# Shaping a minibinder against a copper(I)-binding protein

The starting design was a helical minibinder of 74 residues, and it had no reliably predicted position on its target, a copper(I)-binding protein from Paracoccaceae. All structures and binding effects described here were computed, not observed.

Target: MKYVAAALMSLLPISAFAHDYAIDGLKVAHPIAKATTETARASAGYLSITNTGETSDRLVAVEADFPRVMVHDTVVEDGVASMVHMDSITLEPGQTVVFEPGGLHVMFMGLSDQMIEGQKIPGTLIFENAGRLDIEFNVENLDGDAHANH

Starting design: DDDEEFYDVMAFFFYMFVFQRDRLTRDELLRLRRRFFREYRRFERRGLTEEQRQMFAEARSDMEDVYEDFLRRR

Folding the sequences together gives this model.
């Protein structure tokens, strides 16, 4: 056995790929949830989904162990902010859909416990065609930086 | 249905007052505060469950904290 093969395998840090998921041609990257205070009753989740396949699909639900889990988009019209409930998100071939602060997001509602940085929140993405994909949202502190937490 | 609409409204207020509070301008905060009380009255007339009443109370507390912080800064 040559050392070169073993060394190359040890140079691939597991953490670099720990937050990427795939089902059929759909890739899900960097699912995170916002860390909360002790008394918070809601948090937000972010991720990106890329359709590398040849057919369209749709994200039709996000499930997690909370009383209510929803997908919303943030819309500003005439200086008035509002949120639009998203029944589904279309994923065309080659498209990447990004969930990010100020845009598309998962809302976790009815929290009974604080979300603490470093925790992992189990969730399931439900795709119309590809089916169910189990993921984990990594809880991250998104408040400690300047307002542009990019 | 009514439950979906309620949770959409509550998600919006929690998002704005907790997650976006540092990005709110004075005018946005004042409009959001007026909208909050308008929505509260609308749902109250339809009848609030105890859970719904508690969620409004928590969102109101978050809103008042943001409003007080804004007044202290100016």
């Amino acid at each position: 056995m040559k050392y070169v093969a073993a060394a190359l395998m040890s140079l691939l840090p597991i953490s670099a790929f720990a937050h990427d998921y795939a089902i059929d041609g759909l890739k899900v990257a960097h699912p995170i949830a916002k860390a909360t205070t002790e008394t918070a009753r809601a948090s937000a989740g972010y991720l990106s989904i890329t359709n590398t396949g040849e057919t369209s699909d749709r994200l039709v639900a996000v499930e997690a162990d909370f009383p209510r889990v929803m997908v919303h988009d943030t819309v500003v019209e005439d200086g008035v902010a509002s949120m639009v409930h998203m029944d589904s998100i279309t994923l065309e071939p080659g498209q990447t859909v990004v969930f990010e602060p100020g845009g598309l997001h998962v809302m976790f509602m009815g929290l009974s416990d604080q979300m603490i940085e470093g925790q992992k929140i189990p969730g399931t993405l439900i795709f119309e065609n590809a089916g169910r994909l189990d993921i984990e949202f990594n809880v991250e502190n998104l408040d400690g930086d300047a307002h542009a937490n990019h | 249905d009514d439950d979906e609409e309620f949770y959409d409204v509550m998600a919006f207020f929690f998002y704005m007052f907790v997650f976006q509070r540092d990005r709110l301008t004075r005018d946005e905060l004042l409009r959001l505060r007026r909208r909050f009380f308008r929505e509260y009255r609308r749902f109250e007339r339809r009848g609030l469950t105890e859970e719904q009443r508690q969620m409004f109370a928590e969102a109101r507390s978050d809103m008042e904290d943001v409003y007080e912080d804004f007044l202290r800064r100016r």

Each round altered the parent, meaning the best design up to that point. Substitutions always refer to the binder.

## Positions across the three helices

Round 1 made the change Tyr15Leu/Arg35Glu, in helices 1 and 2. The predicted hold on the target was neither tighter nor looser. Neither design docked convincingly, so there were no contacts to compare, and the parent stayed.

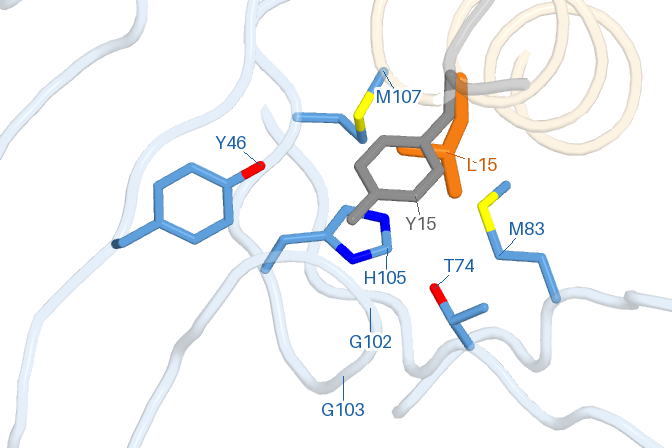
Tyr15Leu near target Tyr46, Thr74, His105 and Met107, with the old side chain gray, the new one orange and target residues blue. The close-ups each come from a single predicted structure, whose polar contacts are dashed; the text follows the consensus of the predictions, so the two can differ.

In round 2, Gln20Met/Met55Glu, in helices 1 and 3, was predicted to give the target a tighter partner. A credible pose emerged, with helix 1 against the target's strands, and this variant became the parent. Neither new side chain touched the target consistently, so their contacts did not explain the gain.

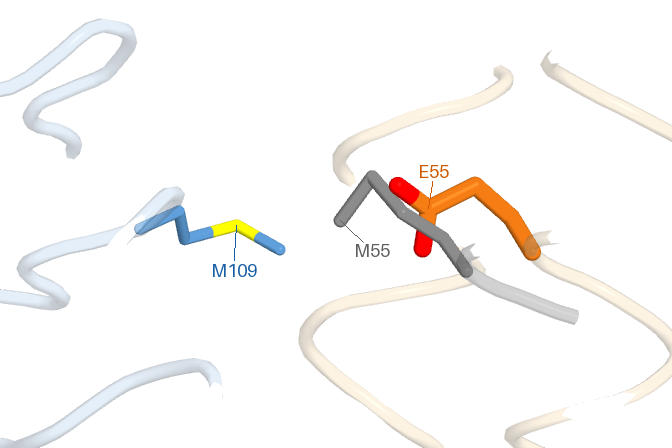
Met55Glu, shown with target Met109.

## The start of helix 1 and its neighbouring helices

In round 3, the Glu4Gln/Glu58Val form performed worse than the parent in the prediction. Binder Glu4, in helix 1, had hydrogen-bonded to target His85, despite the like charge of target Asp87 nearby; glutamine only grazed His85 and Met70. In helix 3, valine still leaned on target Arg41 but could not keep Glu58's salt bridge. Binder Asp62 also lost its bridge to Arg41, and binder Arg31 its hydrogen bond to the target's Gly79 backbone. These polar losses may together have been responsible.

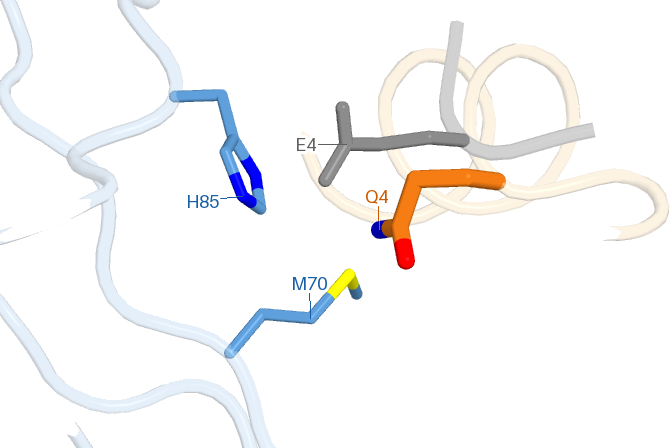
Glu4Gln beside target Met70 and His85.

Round 4 examined Ala11Trp/Asp62Tyr, and the computed result was a loss of binding relative to the parent. Binder Ala11 had nestled against target Met107 and Met109, and Asp62 had paired with target Arg41. The variant had no dependable pose. Tryptophan may have been too bulky, and tyrosine lacked the charge for a salt bridge, but their effects could not be separated.

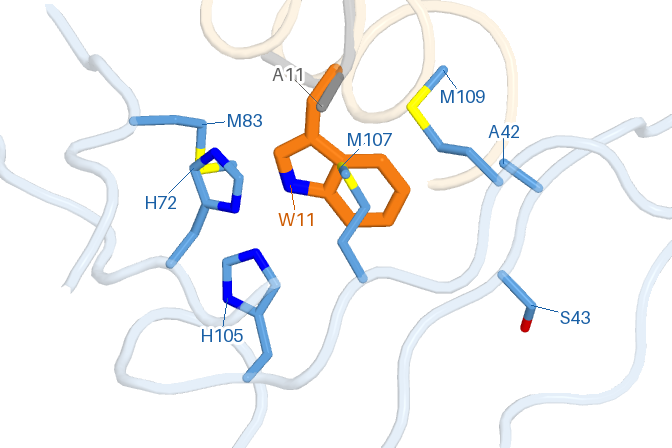
Ala11Trp among target His72, Met83, Met107 and Met109.

In round 5, the affinity of Tyr7Met/Glu58Asp was estimated to be lower than the parent's. Binder Tyr7 had rested on target Arg68 and Met70, and Glu58 had reached target Arg41. Docking became uncertain, perhaps because methionine lacked the flat ring, or because aspartate kept the charge on a shorter arm.

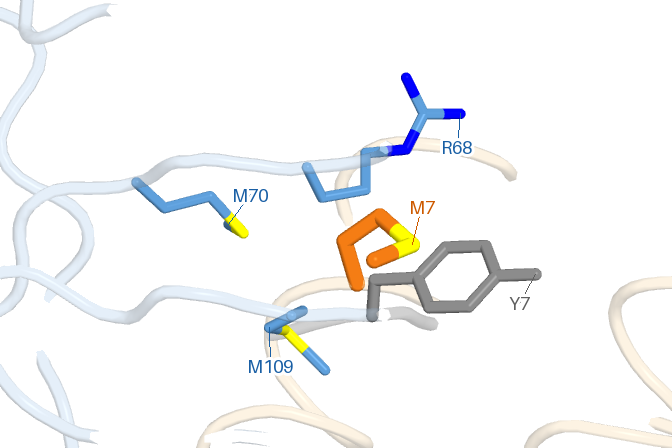
Tyr7Met near target Arg68, Met70 and Met109.

Round 6 changed one residue, Asp8Val, and the modelled hold became much looser. Binder Asp8 had hydrogen-bonded to target His72 and His85, which a valine side chain cannot do, and no reliable pose remained. The aspartate's close polar fit to these histidines was probably important.

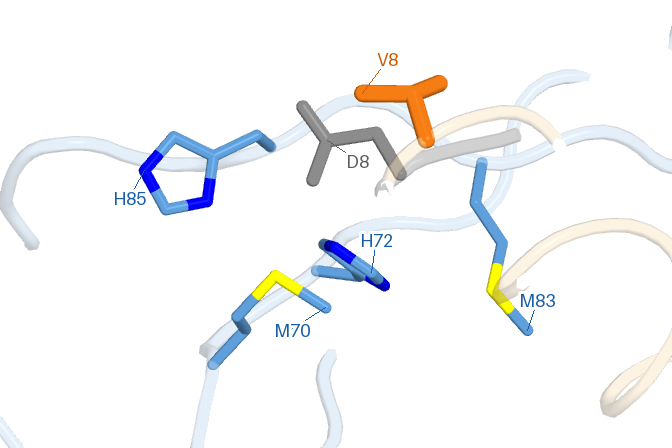
Asp8Val facing target His72 and His85.

With Tyr7Glu/Asp62Gly in round 7, the target was expected to find the binder a much looser partner. The pair removed the ring lying on target Arg68 and Met70 and the carboxylate paired with target Arg41, leaving no trustworthy pose. Glycine may also have destabilized helix 3.

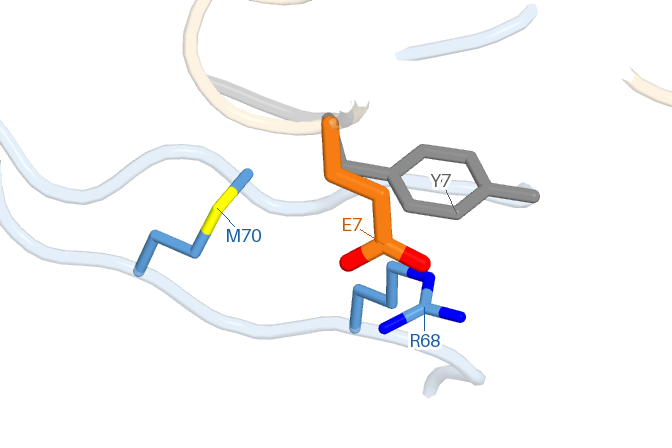
Tyr7Glu, with the variant laid onto the earlier design's pose, near target Arg68 and Met70.

In round 8, the Phe12Arg/Arg35Asn form was predicted to perform far worse than the parent. Binder Phe12 had covered target Ala81, Ser82 and Met83, while Arg35 reached from helix 2 to hydrogen-bond to the Ala81 backbone. The variant could not be placed with confidence. Arginine probably suited that largely nonpolar patch poorly, and asparagine may have been too short.

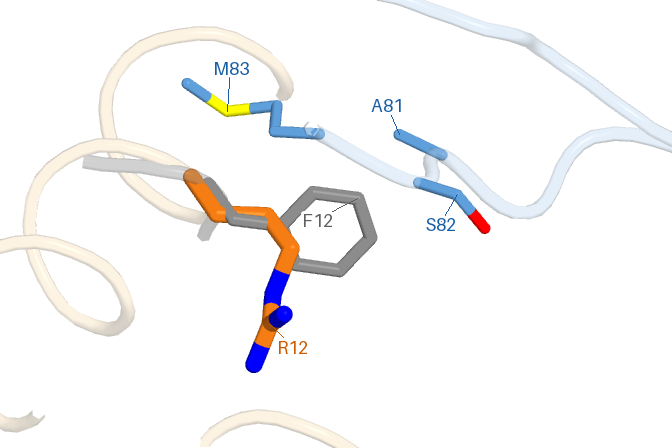
Phe12Arg beside target Ala81, Ser82 and Met83.

Round 9 examined Glu4Ala alone, and the result was a predicted loss in binding. Alanine could not hydrogen-bond to target His85, and the pose became uncertain. Glutamate's contact with that histidine apparently outweighed any repulsion from target Asp87. Rounds 3 to 9 thus left the parent unchanged.

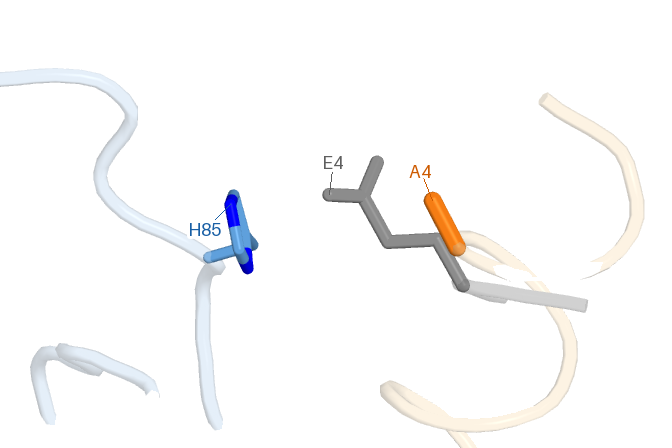
Glu4Ala next to target His85.

## The middle of helix 1 and the face of helix 2

In round 10, the affinity of Met10Ile/Glu28Val was estimated to be far higher than the parent's, and both substitutions were carried forward. Binder position 10 only brushed target Met109, before and after. In helix 2, Glu28 had lacked a steady partner, whereas valine settled against target Gly79, where the absence of a side chain lets a nonpolar group approach the backbone.

Binder Tyr15 also traded target Met83 for Met107, while binder Asp8 and Met20 gained packing on target His72 and Gly102, respectively. The fit seemed to improve broadly, though neither substitution was tested alone.

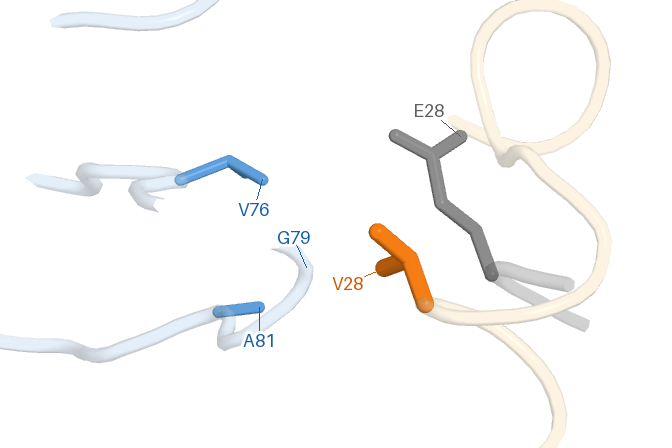
Glu28Val near target Val76, Gly79 and Ala81.

Round 11 made the change Tyr15Ile/Asp27Glu, and the computed hold was much looser. Binder Tyr15 had packed on target Thr74, His105 and Met107 and hydrogen-bonded to the Gly102 backbone. Isoleucine kept His105 and Met107 and picked up Met83, but lost Thr74 and the hydrogen bond. In helix 2, position 27 gave up a faint contact with target Gly79. New packing elsewhere on helix 1 did not compensate, suggesting that tyrosine's reach and hydroxyl mattered in this pose.

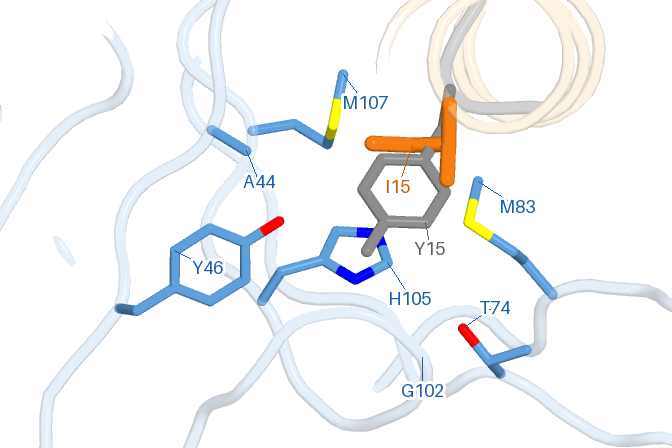
Tyr15Ile among target Thr74, Met83, Gly102, His105 and Met107.

In round 12, Phe12Gln/Tyr15Gln was predicted to give the target a far looser partner. The binder lost the rings that had covered target Ala81 to Met83 and the patch around His105, and no convincing pose survived. Flexible, polar glutamines were probably poor replacements for broad aromatic surfaces.

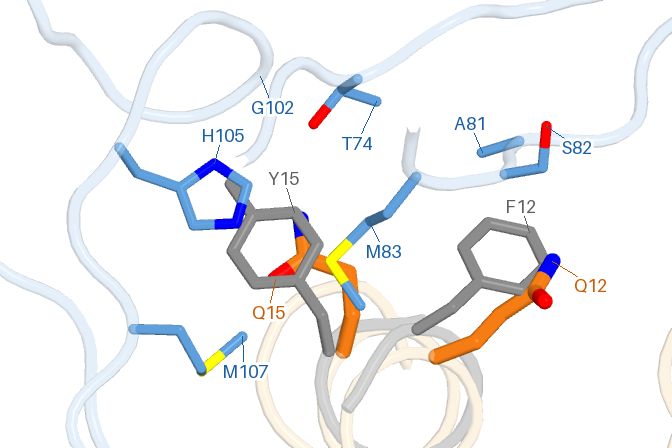
Phe12Gln/Tyr15Gln near target Ala81, Met83, His105 and Met107.

In round 13, the Phe12Leu form performed worse than the parent in the model. Leucine kept target Met83 but no longer reached Ala81 or Ser82, and binder Asp8 lost its packing on target His72. This lone substitution suggested that being hydrophobic was not enough here, and that the ring's breadth counted.

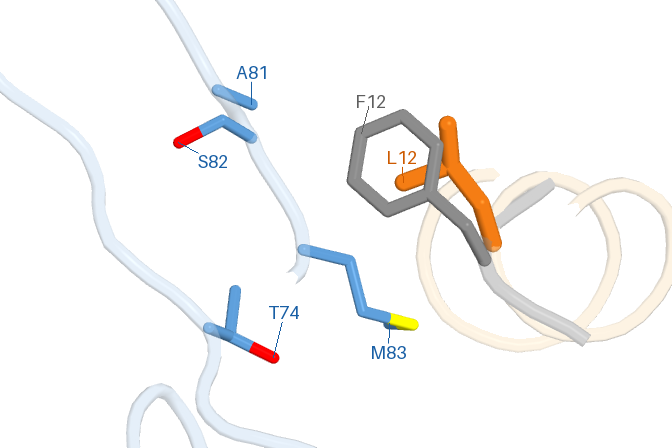
Phe12Leu beside target Ala81, Ser82 and Met83.

Round 14 examined Phe12Ile/Leu32Met, with a large predicted loss in binding. Isoleucine likewise kept only target Met83. Binder Leu32, in helix 2, had packed on target Ala81, whereas methionine just skimmed Val80 and Ala81. The pose shifted, and binder Asp8 lost its packing on the target histidines. Loosening neighbouring contacts together may have let the binder slide.

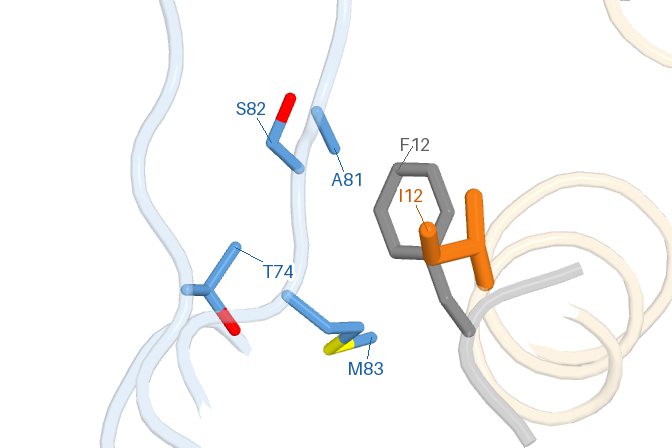
Phe12Ile near target Thr74, Ala81, Ser82 and Met83.

In round 15, the affinity of Phe19Val was estimated to be higher than the parent's, and the variant became the new parent. Binder Phe19 had touched target Lys34, Ser43 and Ala44; valine kept only Ser43. Elsewhere, binder Ala11 moved from target Met107 to Met70, Phe14 gained target Met109, and Arg35 regained its hydrogen bond to the target's Ala81 backbone. The smaller side chain may have let the helices seat better.

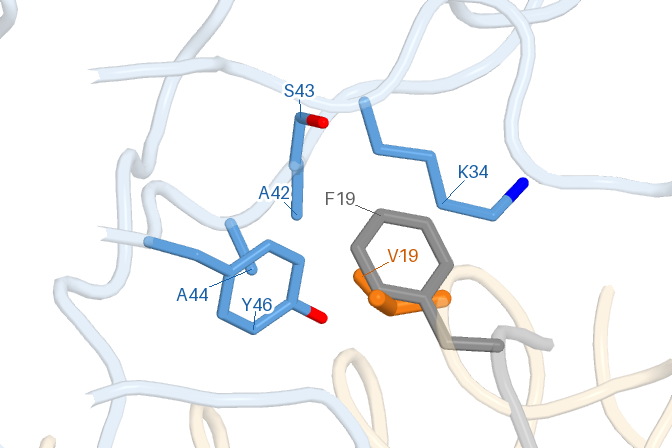
Phe19Val near target Lys34, Ser43 and Ala44.

## Binder position 8 and the target histidines

Round 16 made the change Asp8Glu/Tyr40Arg, and the predicted hold was much looser. Glutamate still hydrogen-bonded to target His72 and His85, but its packing moved from Met83 and His85 to His72. Position 40, in helix 2, had no steady partner either way. Binder Ala11 lost target Met70 and Phe14 lost Met109, so the longer acid may have nudged helix 1 out of place.

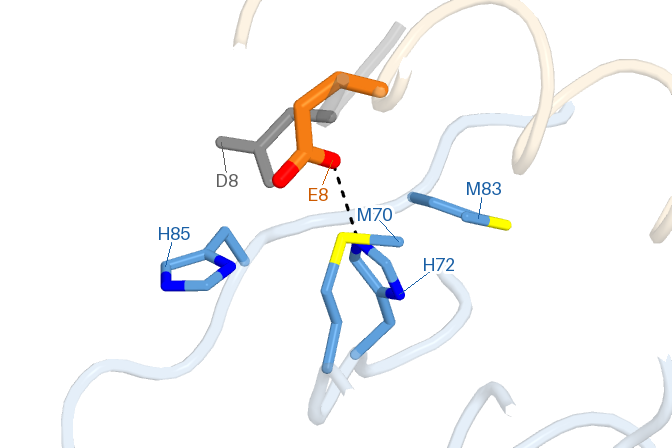
Asp8Glu among target Met70, His72, Met83 and His85.

With Asp8Glu/Phe14Trp in round 17, the target was again expected to find a far looser partner. Glutamate kept the hydrogen bonds to the histidines but lost aspartate's packing. Binder Phe14 had lain on target Ala42 and Met109; tryptophan left Met109 and spread over Ala42, Ser43, Ala44 and Met107. The shared Asp8Glu was a likely contributor in both rounds, although it was never isolated.

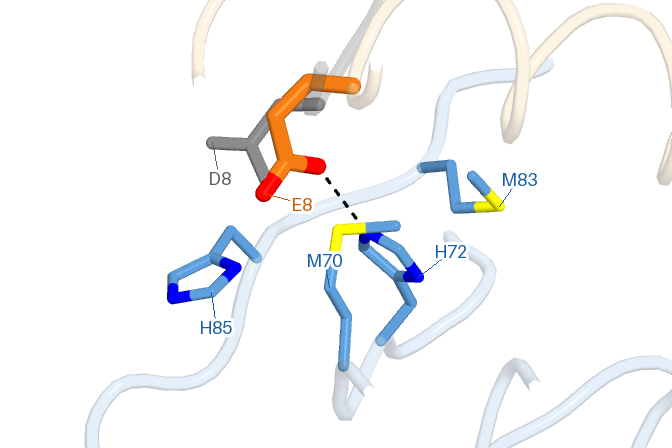
Asp8Glu facing target His72 and His85, with Met70 and Met83 nearby.

In round 18, the Asp8Arg/Arg31Asn form was predicted to perform far worse than the parent. Arginine leaned on target His85 without hydrogen-bonding to either histidine, plausibly a mismatch in both length and charge. In helix 2, Asn31 replaced packing on target Gly79 with a hydrogen bond to its backbone, while binder Arg35 lost its bond to target Ala81.

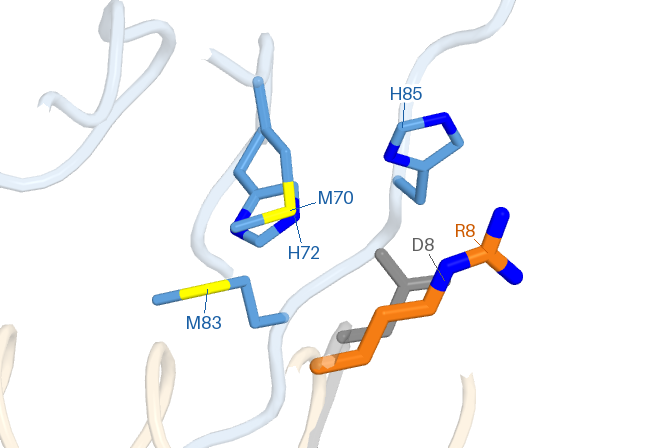
Asp8Arg near target His72, Met83 and His85.

## The interface as a whole

The best design came from round 15 and carried Met10Ile/Phe19Val/Gln20Met/Glu28Val/Met55Glu. It had a confidently modelled interface and was predicted to bind far better than the start.

Final design: DDDEEFYDVIAFFFYMFVVMRDRLTRDVLLRLRRRFFREYRRFERRGLTEEQRQEFAEARSDMEDVYEDFLRRR

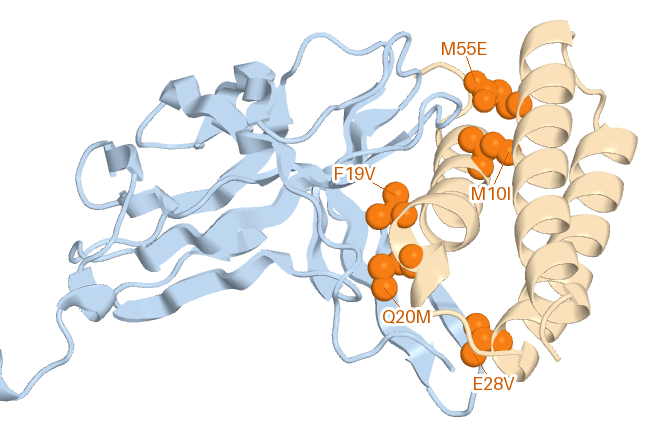
The whole final complex, with the target pale blue, the binder pale orange and side chains that differ from the start as orange spheres.

The predictions favored a binder whose helix 1 carried most of the interface. They favored glutamate at position 4 for target His85 and, especially, a short aspartate at position 8 for His72 and His85. They favored rings at binder Tyr7, on target Arg68; at Phe12, across target Ala81 to Met83; and at Tyr15, which lay on target His105 and Met107 and bonded to the Gly102 backbone.

Compact side chains suited position 11, against target Met70 and Met109, and position 19, against target Ser43. At the edges, binder Phe14 met target Ala42 and Met109, while Met20 and Arg23 met target Pro101. From helix 2, Val28 and Arg31 rested on target Gly79, and Arg35 bonded to the target's Ala81 backbone.

The predictions argued against replacing Glu4 or Asp8 and against trading the ring at 12 for a smaller or polar group. Paired substitutions also cautioned, less firmly, against removing the rings at 7 and 15 or placing tryptophan at 11 or 14.